Designing a minibinder against a glycosyl transferase family 1 protein

The target is a glycosyl transferase family 1 domain-containing protein from Pseudomonadota.

Target sequence: MLPNLVTGFQGEPADIRDLQLPERYWLAVGTREPRKNIPWFVAAWQAARQQSPDVPELVLIGAPEHLPSELRAVHGLHFLNDLSDSQLHGVYRQAQRLWQPSYAEGFGLPVIEALSVGTPVAVASGSALDEITPAGSPRFSPTDSAALSQLMVQLASAPPEDPAPLKAWAAGYAEDAYRQRFNELLEELK

Starting binder sequence: IEVSDLSLDEVERFLLLLTRKAATADRSALGQYNFLFYGTLARLRARGSSARIRRIMRRQTRAFRRVTAPSRRRIARAAARARSR

Co-folded model of the target and the binder:
């Protein structure tokens, strides 16, 4: 049993075959907040798909109406929302990689959630994401779309990563994060 | 300070605080209260399995799930969206 529960995923993952997702896909979370940088990220992904057929399809967690209309019916782009926690767990677990292109972040919960289930990540550099992401995980500039597209092409044919070190990182980070937040909120009871 | 440093009354008050905060949290903030709530339960369980600890865990979990039940929130939102066409 995990003594310090990882955020977001309680219990077993659901069978997600009824979501009809592609066999291989990358994942990103958040369509509503501009700081998530999703329209920019999708543009870089489209450019990467034009360069290489190996670049996987993309699944976004969030409602499509928060994005510009031209991004709502892009080939290979999928939207999921209103998922149960167990469905979200399954979607994270089956993804080939979670991408977090956020410009600025306070806490990078999707990154820790992906790592906790053994899913590799890639994150925008220059924010709190650097601290919570393993040193070996890819970084990219959140303002250089050409470099991001090149990284995507490179990662599209990368071999599967061993999930065990990723899960271990998430578990260790979760202990430190719990202790810090616990003590911050405990002050409210004084 | 760690959970083991708190009295059972203090742990119970902390769990209640998390439930109150979760009741008014949007989805983006709810994850952190889930994390803290279940993390605190795990640490409480590690202290032992006395009848009092089991009662605290049972009562607090029931209360927390009442305000955080994702299926109840999703069903209400889906029904509202269907009616708003």
């Amino acid at each position: 049993m995990l003594p310090n529960l990882v955020t977001g995923f309680q219990g077993e993952p659901a069978d997600i075959r009824d979501l009809q997702l592609p066999e291989r896909y990358w994942l990103a979370v958040g369509t509503r907040e501009p700081r998530k940088n999703i329209p920019w990220f999708v543009a870089a992904w489209q450019a990467a798909r034009q360069q290489s057929p190996d670049v996987p399809e993309l699944v976004l967690i969030g409602a499509p109406e928060h994005l510009p209309s031209e991004l709502r019916a892009v080939h290979g782009l999928h939207f999921l929302n209103d998922l149960s926690d167990s469905q979200l767990h399954g979607v994270y677990r089956q993804a080939q990689r979670l991408w977090q292109p956020s410009y600025a972040e306070g806490f990078g919960l999707p990154v820790i959630e992906a790592l906790s289930v053994g899913t590799p990540v890639a994150v925008a550099s220059g924010s709190a994401l650097d601290e919570i992401t393993p040193a070996g995980s890819p970084r990219f500039s959140p303002t250089d779309s050409a470099a991001l597209s090149q990284l995507m092409v490179q990662l599209a044919s990368a071999p599967p990563e061993d999930p065990a070190p990723l899960k271990a990182w998430a578990a260790g980070y979760a202990e430190d994060a719990y202790r810090q937040r616990f003590n911050e909120l405990l002050e409210e009871l004084k | 300070i760690e959970v083991s440093d708190l009295s059972l009354d203090e742990v119970e008050r902390f769990l209640l605080l998390l439930t109150r905060k979760a009741a008014t949290a949007d989805r983006s903030a709810l994850g952190q209260y889930n994390f803290l709530f279940y993390g605190t339960l795990a640490r409480l369980r590690a202290r032992g399995s006395s009848a009092r600890i089991r009662r605290i865990m049972r009562r607090q979990t029931r209360a927390f799930r009442r305000v955080t039940a994702p299926s109840r929130r999703r069903i209400a939102r889906a029904a509202a969206r269907a009616r708003s066409r």

All structures and outcomes described here are computed predictions, and none has been checked by experiment.

1. Problem: What does I1V/R45A/M57R do to the starting binder? Solution: Predicted affinity hardly changes, so the starting design remains the current lead. The binder shifts, but V1 in its opening loop does what isoleucine did, making a backbone hydrogen bond to target N183 and resting against target L186. Binder positions 45 and 57, in helices 2 and 3, make no lasting contact before or after.

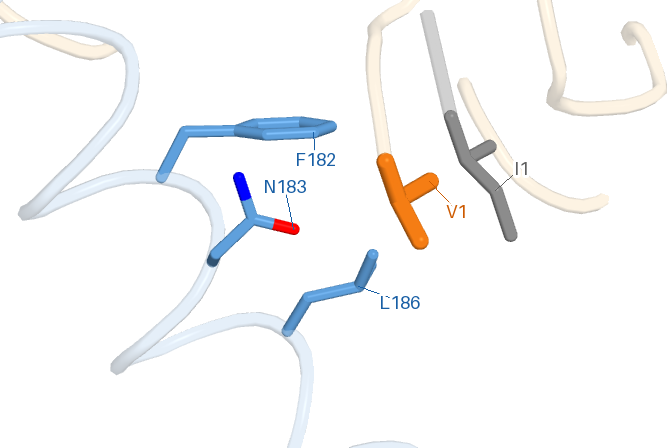
I1V beside target F182, N183 and L186, with the old side chain gray, the new one orange and target residues blue. In every panel, a dashed line is a polar contact in that particular model; some don't hold up in repeat predictions, and the text doesn't count them.

2. Problem: How does I1V/L17F/N34I fare? Solution: Predicted affinity rises sharply, and this mutant becomes the current lead. In helix 1, L17 reached only target L189, whereas the larger F17 also covers L185 and E188. In helix 2, the unengaged N34 becomes an isoleucine lying against target F107, A128 and E131. V1 keeps its contacts, and the binder resettles with its R27 forming a salt bridge to target E131. Burying more nonpolar surface probably helps, though no single mutation can be credited.

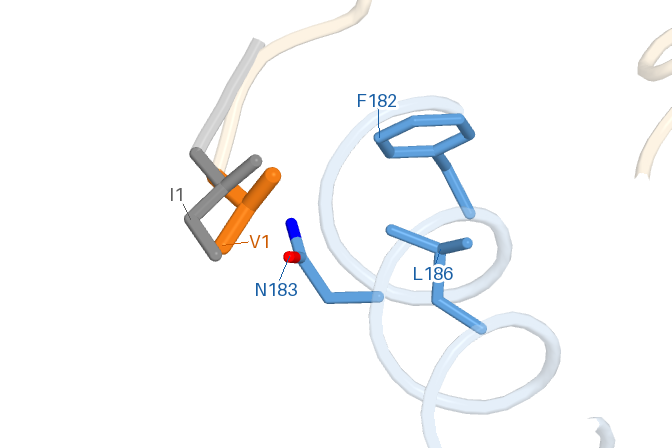
I1V near target F182, N183 and L186, with the old binder laid onto the new pose.

3. Problem: Does R47M, in helix 2, make a difference? Solution: Predicted binding is essentially unchanged, and the current lead stays. Neither arginine nor methionine steadily touches the target, which suggests that this charge matters little to the interface.

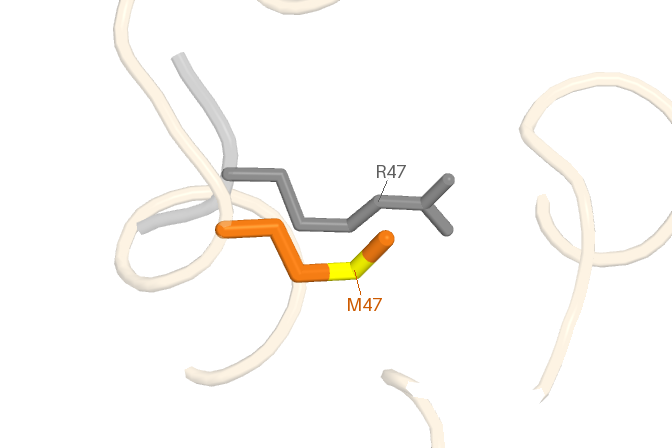
R47M, with no target residue close enough to draw.

4. Problem: What follows from E2F/K21R/L30F? Solution: The set is predicted to weaken binding greatly. In the current lead, E2 grazes target R179 and F182, K21 pairs with the oppositely charged target E188, and L30 leans on target E131. The mutant cannot be placed reliably, so its contacts are unknown. All three side chains grow, making crowding one possible cause.

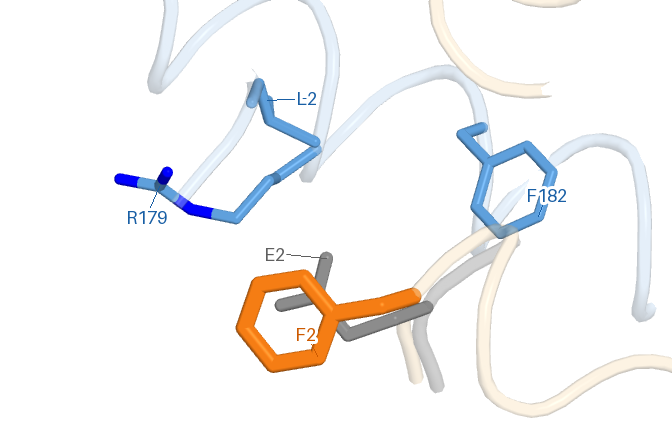
E2F laid onto the earlier pose, near target L2, R179 and F182.

5. Problem: What happens with R45A alone? Solution: Predicted affinity falls steeply. Neither side chain at this helix 2 position holds the target, yet the binder moves, separating its L30, Q32 and I34 from target E131, G172 and A128, respectively. Binder E2 gains a salt bridge to target R179. The contacts do not explain why the mutation causes this movement.

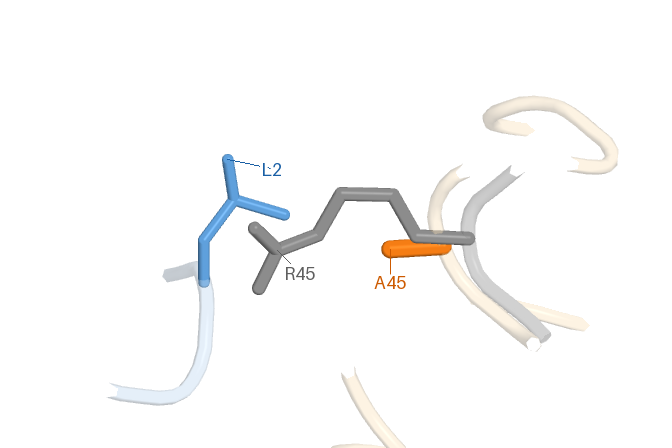
R45A near target L2, with the old binder laid onto the new pose.

6. Problem: How does helix 2 respond to T40L? Solution: This mutation is predicted to impair binding severely. T40 hydrogen-bonds to target Y178, while leucine, which has no hydroxyl, bonds to it only through the backbone. Binder L6 and F35 also lose touch with target L186 and A177, respectively. The site seems to suit threonine's combination of compact shape and polarity.

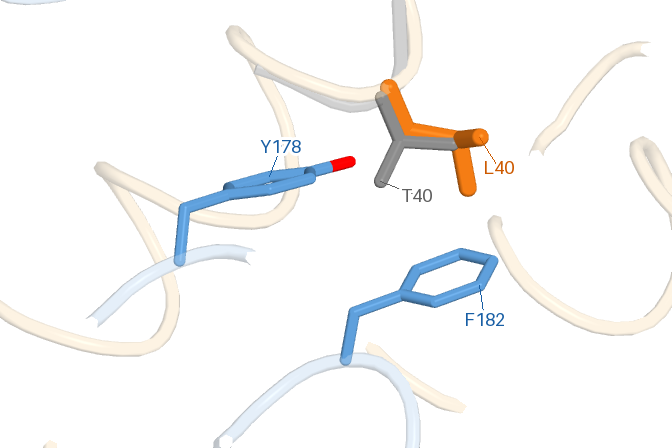
T40L beside target Y178 and F182.

7. Problem: What is the effect of F35S/Y38H/T40S, all in helix 2? Solution: Predicted affinity falls a long way. The F35 ring lay against target F107, Y173, A177 and Y178, but in the shifted complex serine meets only target L5. H38 loses the tyrosine's contacts with target G106 and F107, while S40 retains the hydrogen bond to target Y178. Lost aromatic packing is a likely cause, although the mutations are not separated.

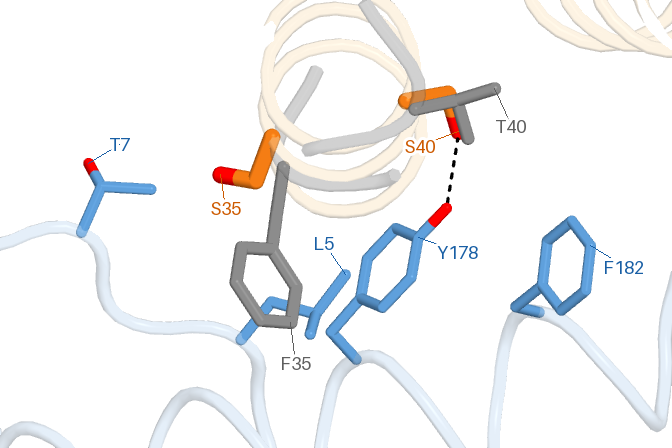
F35S and T40S with target L5, T7, Y178 and F182, the old binder laid onto the new pose.

8. Problem: Where does R27Y/G31K/L36Y take the design? Solution: Binding is predicted to weaken markedly, and no dependable arrangement emerges. The mutations remove the charge that paired R27 with target E131, add a long side chain where G31 skimmed target E131, I132 and Y173, and enlarge L36, which sat against target Y178, R181 and F182. Any of these could disturb the fit of helix 2.

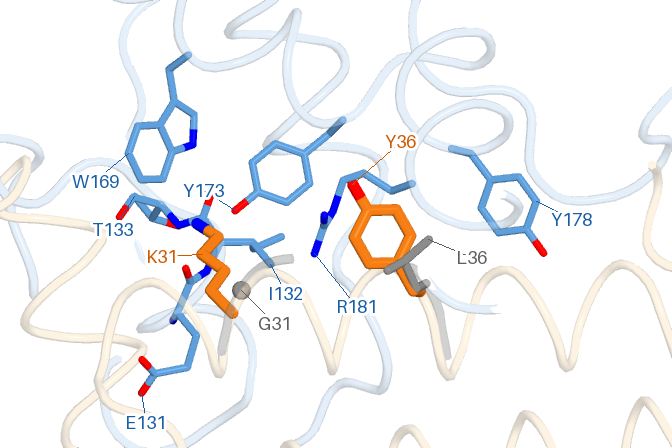
L36Y and G31K laid onto the earlier pose, with target residues including E131, I132, Y173, Y178 and R181.

9. Problem: And L36F by itself? Solution: It is predicted to impair binding heavily, leaving the binder's position uncertain. Phenylalanine is hydrophobic like leucine, so shape is the likelier problem. The space beside target Y178, R181 and F182 may not admit a rigid ring, which would also fit the preceding tyrosine mutant.

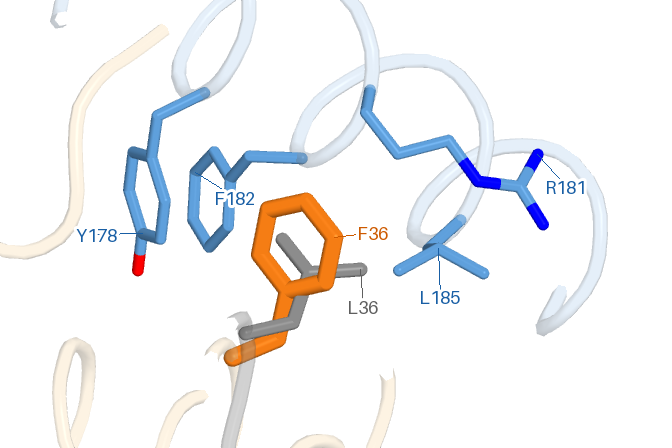
L36F among target Y178, R181, F182 and L185.

10. Problem: What should we expect from F17I/T40I/A42Q? Solution: Predicted affinity falls far below that of the current lead. The binder gives up the ring that covered target L185, E188 and L189 and the hydroxyl beside target Y178, while A42, which just brushed target L5, grows. With no trustworthy model of the complex, the blame cannot be divided.

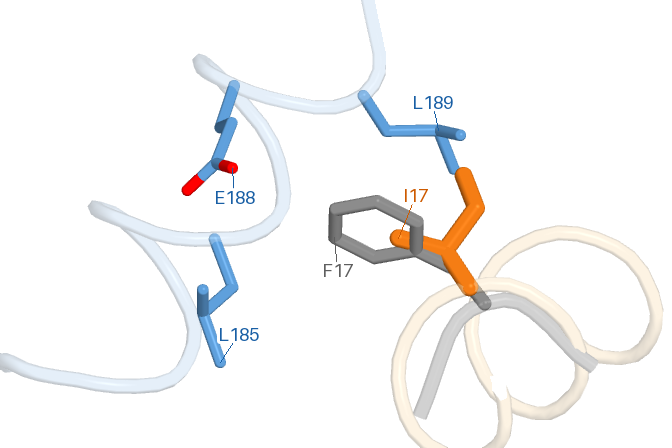
F17I laid onto the earlier pose, beside target L185, E188 and L189.

11. Problem: How does G31A/T40V/A42E compare with the current lead? Solution: It is predicted to weaken binding substantially. V40 meets target Y178 and F182 but lacks threonine's hydrogen bond, E42 rests on target L5, and A31 finds no steady partner. The binder shifts, losing links to target E131 and G172. Valine is close to threonine in shape, so the hydroxyl may matter, but the other mutations could also be responsible.

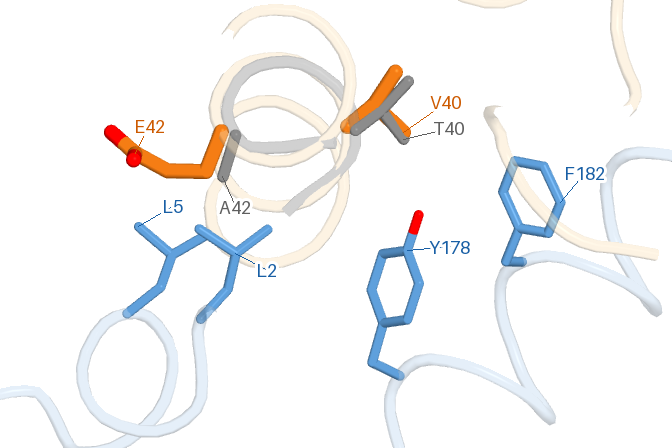
T40V and A42E with target L2, L5, Y178 and F182, the old binder laid onto the new pose.

12. Problem: What comes of V1P/I34N/F35W? Solution: There is a large fall in predicted affinity. P1 touches target N183 but loses the backbone hydrogen bond and the contact with target L186. N34 abandons the isoleucine's patch on target F107, A128 and E131. As the binder moves, W35 keeps most of the phenylalanine's partners, trading target Y173 for A174. The losses at binder positions 1 and 34 are plausible causes, though the bigger ring may contribute.

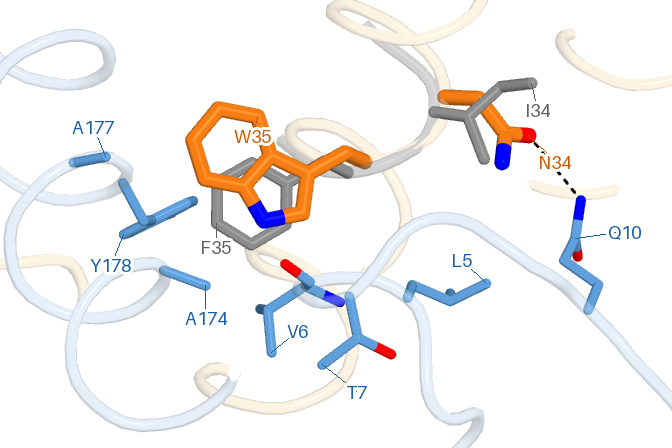
F35W and I34N with target residues including A174, A177 and Y178, the old binder laid onto the new pose.

13. Problem: What does P70R do in helix 3? Solution: It is predicted to strengthen binding greatly, and this mutant becomes the current lead. Neither residue steadily touches the target, so the effect appears indirect. Proline strains helices, and replacing it may help position binder R72, which now meets target G126. Binder L36 also gains target L185, while binder R27 still touches target E131 but loses its salt bridge.

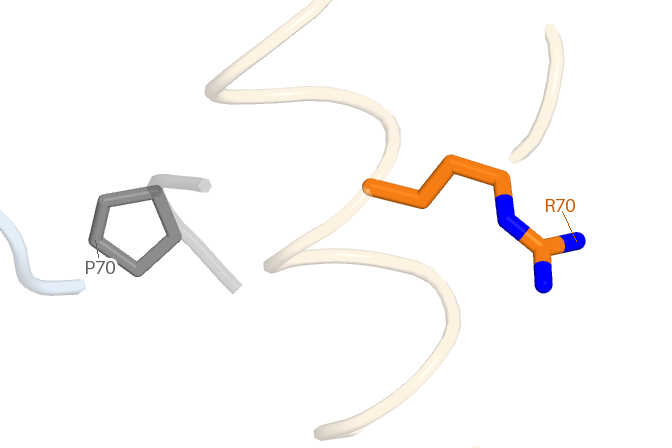
P70R, with the old binder laid onto the new pose and no target residue close enough to draw.

14. Problem: Which way does R13F/G39W/R65S move binding? Solution: Predicted affinity falls sharply. G39 only skirted the target, whereas W39 hydrogen-bonds to target E175 and presses against Y178, R179 and F182. F13 settles on target L189, and S65 loses a faint contact with target G106. However, binder F14, R27 and Y33 let go of target L189, E131 and L185, respectively. The added bulk may buy new contacts at the cost of more useful ones.

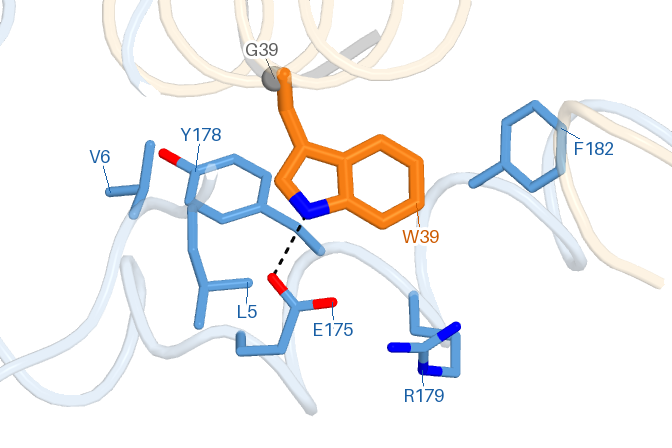
G39W with target residues including E175, Y178, R179 and F182.

15. Problem: What does R45A do now that R70 is present? Solution: Predicted affinity holds about level, and the current lead is kept. A marginal contact between R45 and target L2 disappears, and binder L41 takes up that partner. The same mutation was costly in mutant 5, so its effect appears to depend on the rest of the binder.

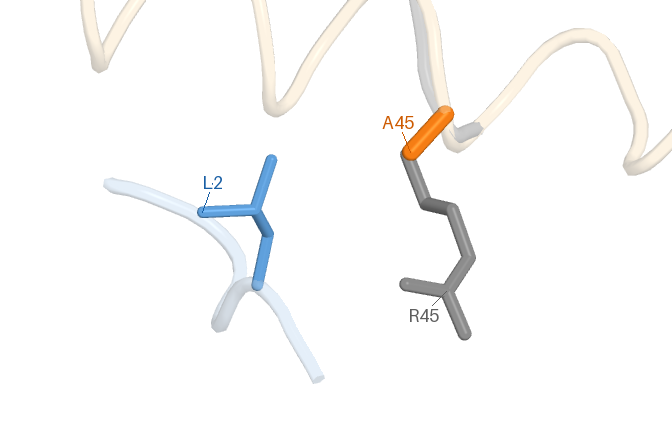
R45A near target L2.

16. Problem: R27 lies near target R179's fellow arginine R139, another positive charge; what does R27N bring? Solution: It is predicted to impair binding strongly. The like-charge pairing goes, but so does the arginine's packing against target E131, and asparagine merely grazes target R35. The binder shifts, detaching its L30 and Q32 from target E131 and G172. The long, positive side chain probably helps seat this end of helix 2.

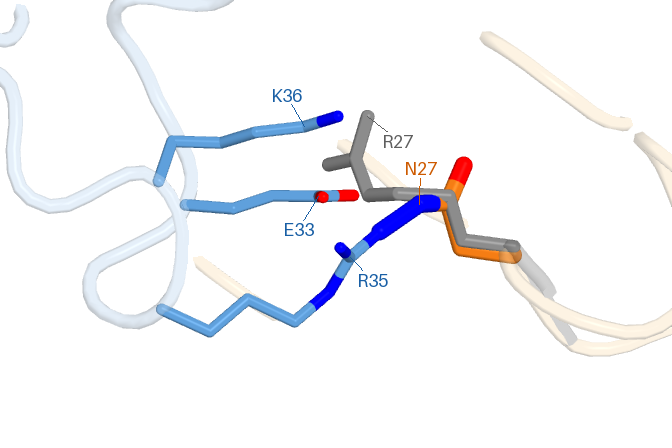
R27N near target E33, R35 and K36, with the old binder laid onto the new pose.

17. Problem: How does R20Y/F35W/R43K turn out? Solution: Binding is predicted to weaken considerably. Binder position 20 stays unengaged, W35 adds target G172 to the phenylalanine's contacts, and K43 preserves the salt bridge to target E175. Elsewhere, binder L36 loses target F182 and L185, and binder F14 loses target L189. Tryptophan may disturb neighboring packing, but it is never tested alone.

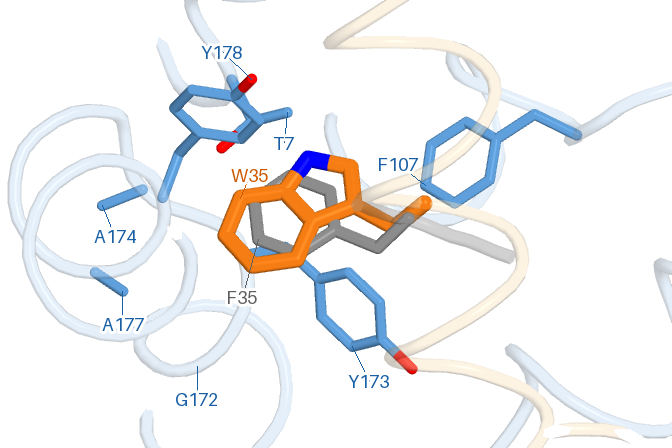
F35W among target residues including F107, G172, Y173, A177 and Y178.

18. Problem: What results from R20F/I34P/F35G? Solution: Predicted affinity falls drastically, and the complex cannot be modelled with confidence. R20 had no steady partner, but I34 and F35 together covered target F107, A128, E131, Y173, A177 and Y178. Proline and glycine offer less nonpolar surface and both tend to destabilize helices, so packing and fold may suffer together.

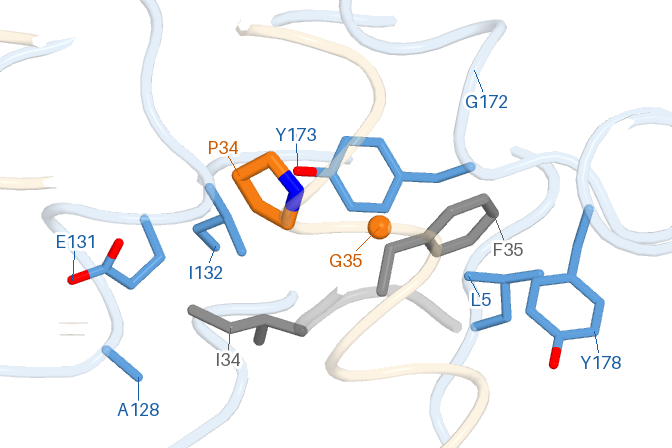
F35G and I34P with target residues including A128, E131, Y173 and Y178.

The best design overall is mutant 13, which carries I1V/L17F/N34I/P70R and is predicted to bind far more strongly than the starting binder.

Final binder sequence: VEVSDLSLDEVERFLLFLTRKAATADRSALGQYIFLFYGTLARLRARGSSARIRRIMRRQTRAFRRVTARSRRRIARAAARARSR

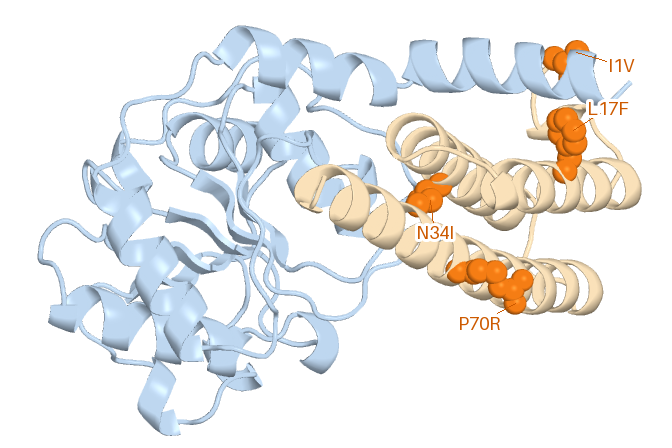
The final complex, with the target pale blue, the binder pale orange and side chains that differ from the start as orange spheres.

The predictions favor a binder that covers target F182, L185, L186 and L189 with hydrophobic side chains, here V1, V3, L6, F14 and F17. Along helix 2, they favor a branched nonpolar residue at 34 and phenylalanine at 35 against target F107, with leucine at 36 and a hydrogen-bonding threonine at 40 beside target Y178. Charged residues border this core: binder E2, K21, R43 and R72 pair with target R179, E188, E175 and E131, respectively, and binder R27 rests against E131 too. At binder position 70, arginine is preferred to proline.

The same predictions argue against rings at binder position 36, purely nonpolar residues at 40 and shortening R27. Less certainly, because these mutations came in groups, they also disfavor shrinking or enlarging F35 and filling the space beside binder G31 and G39.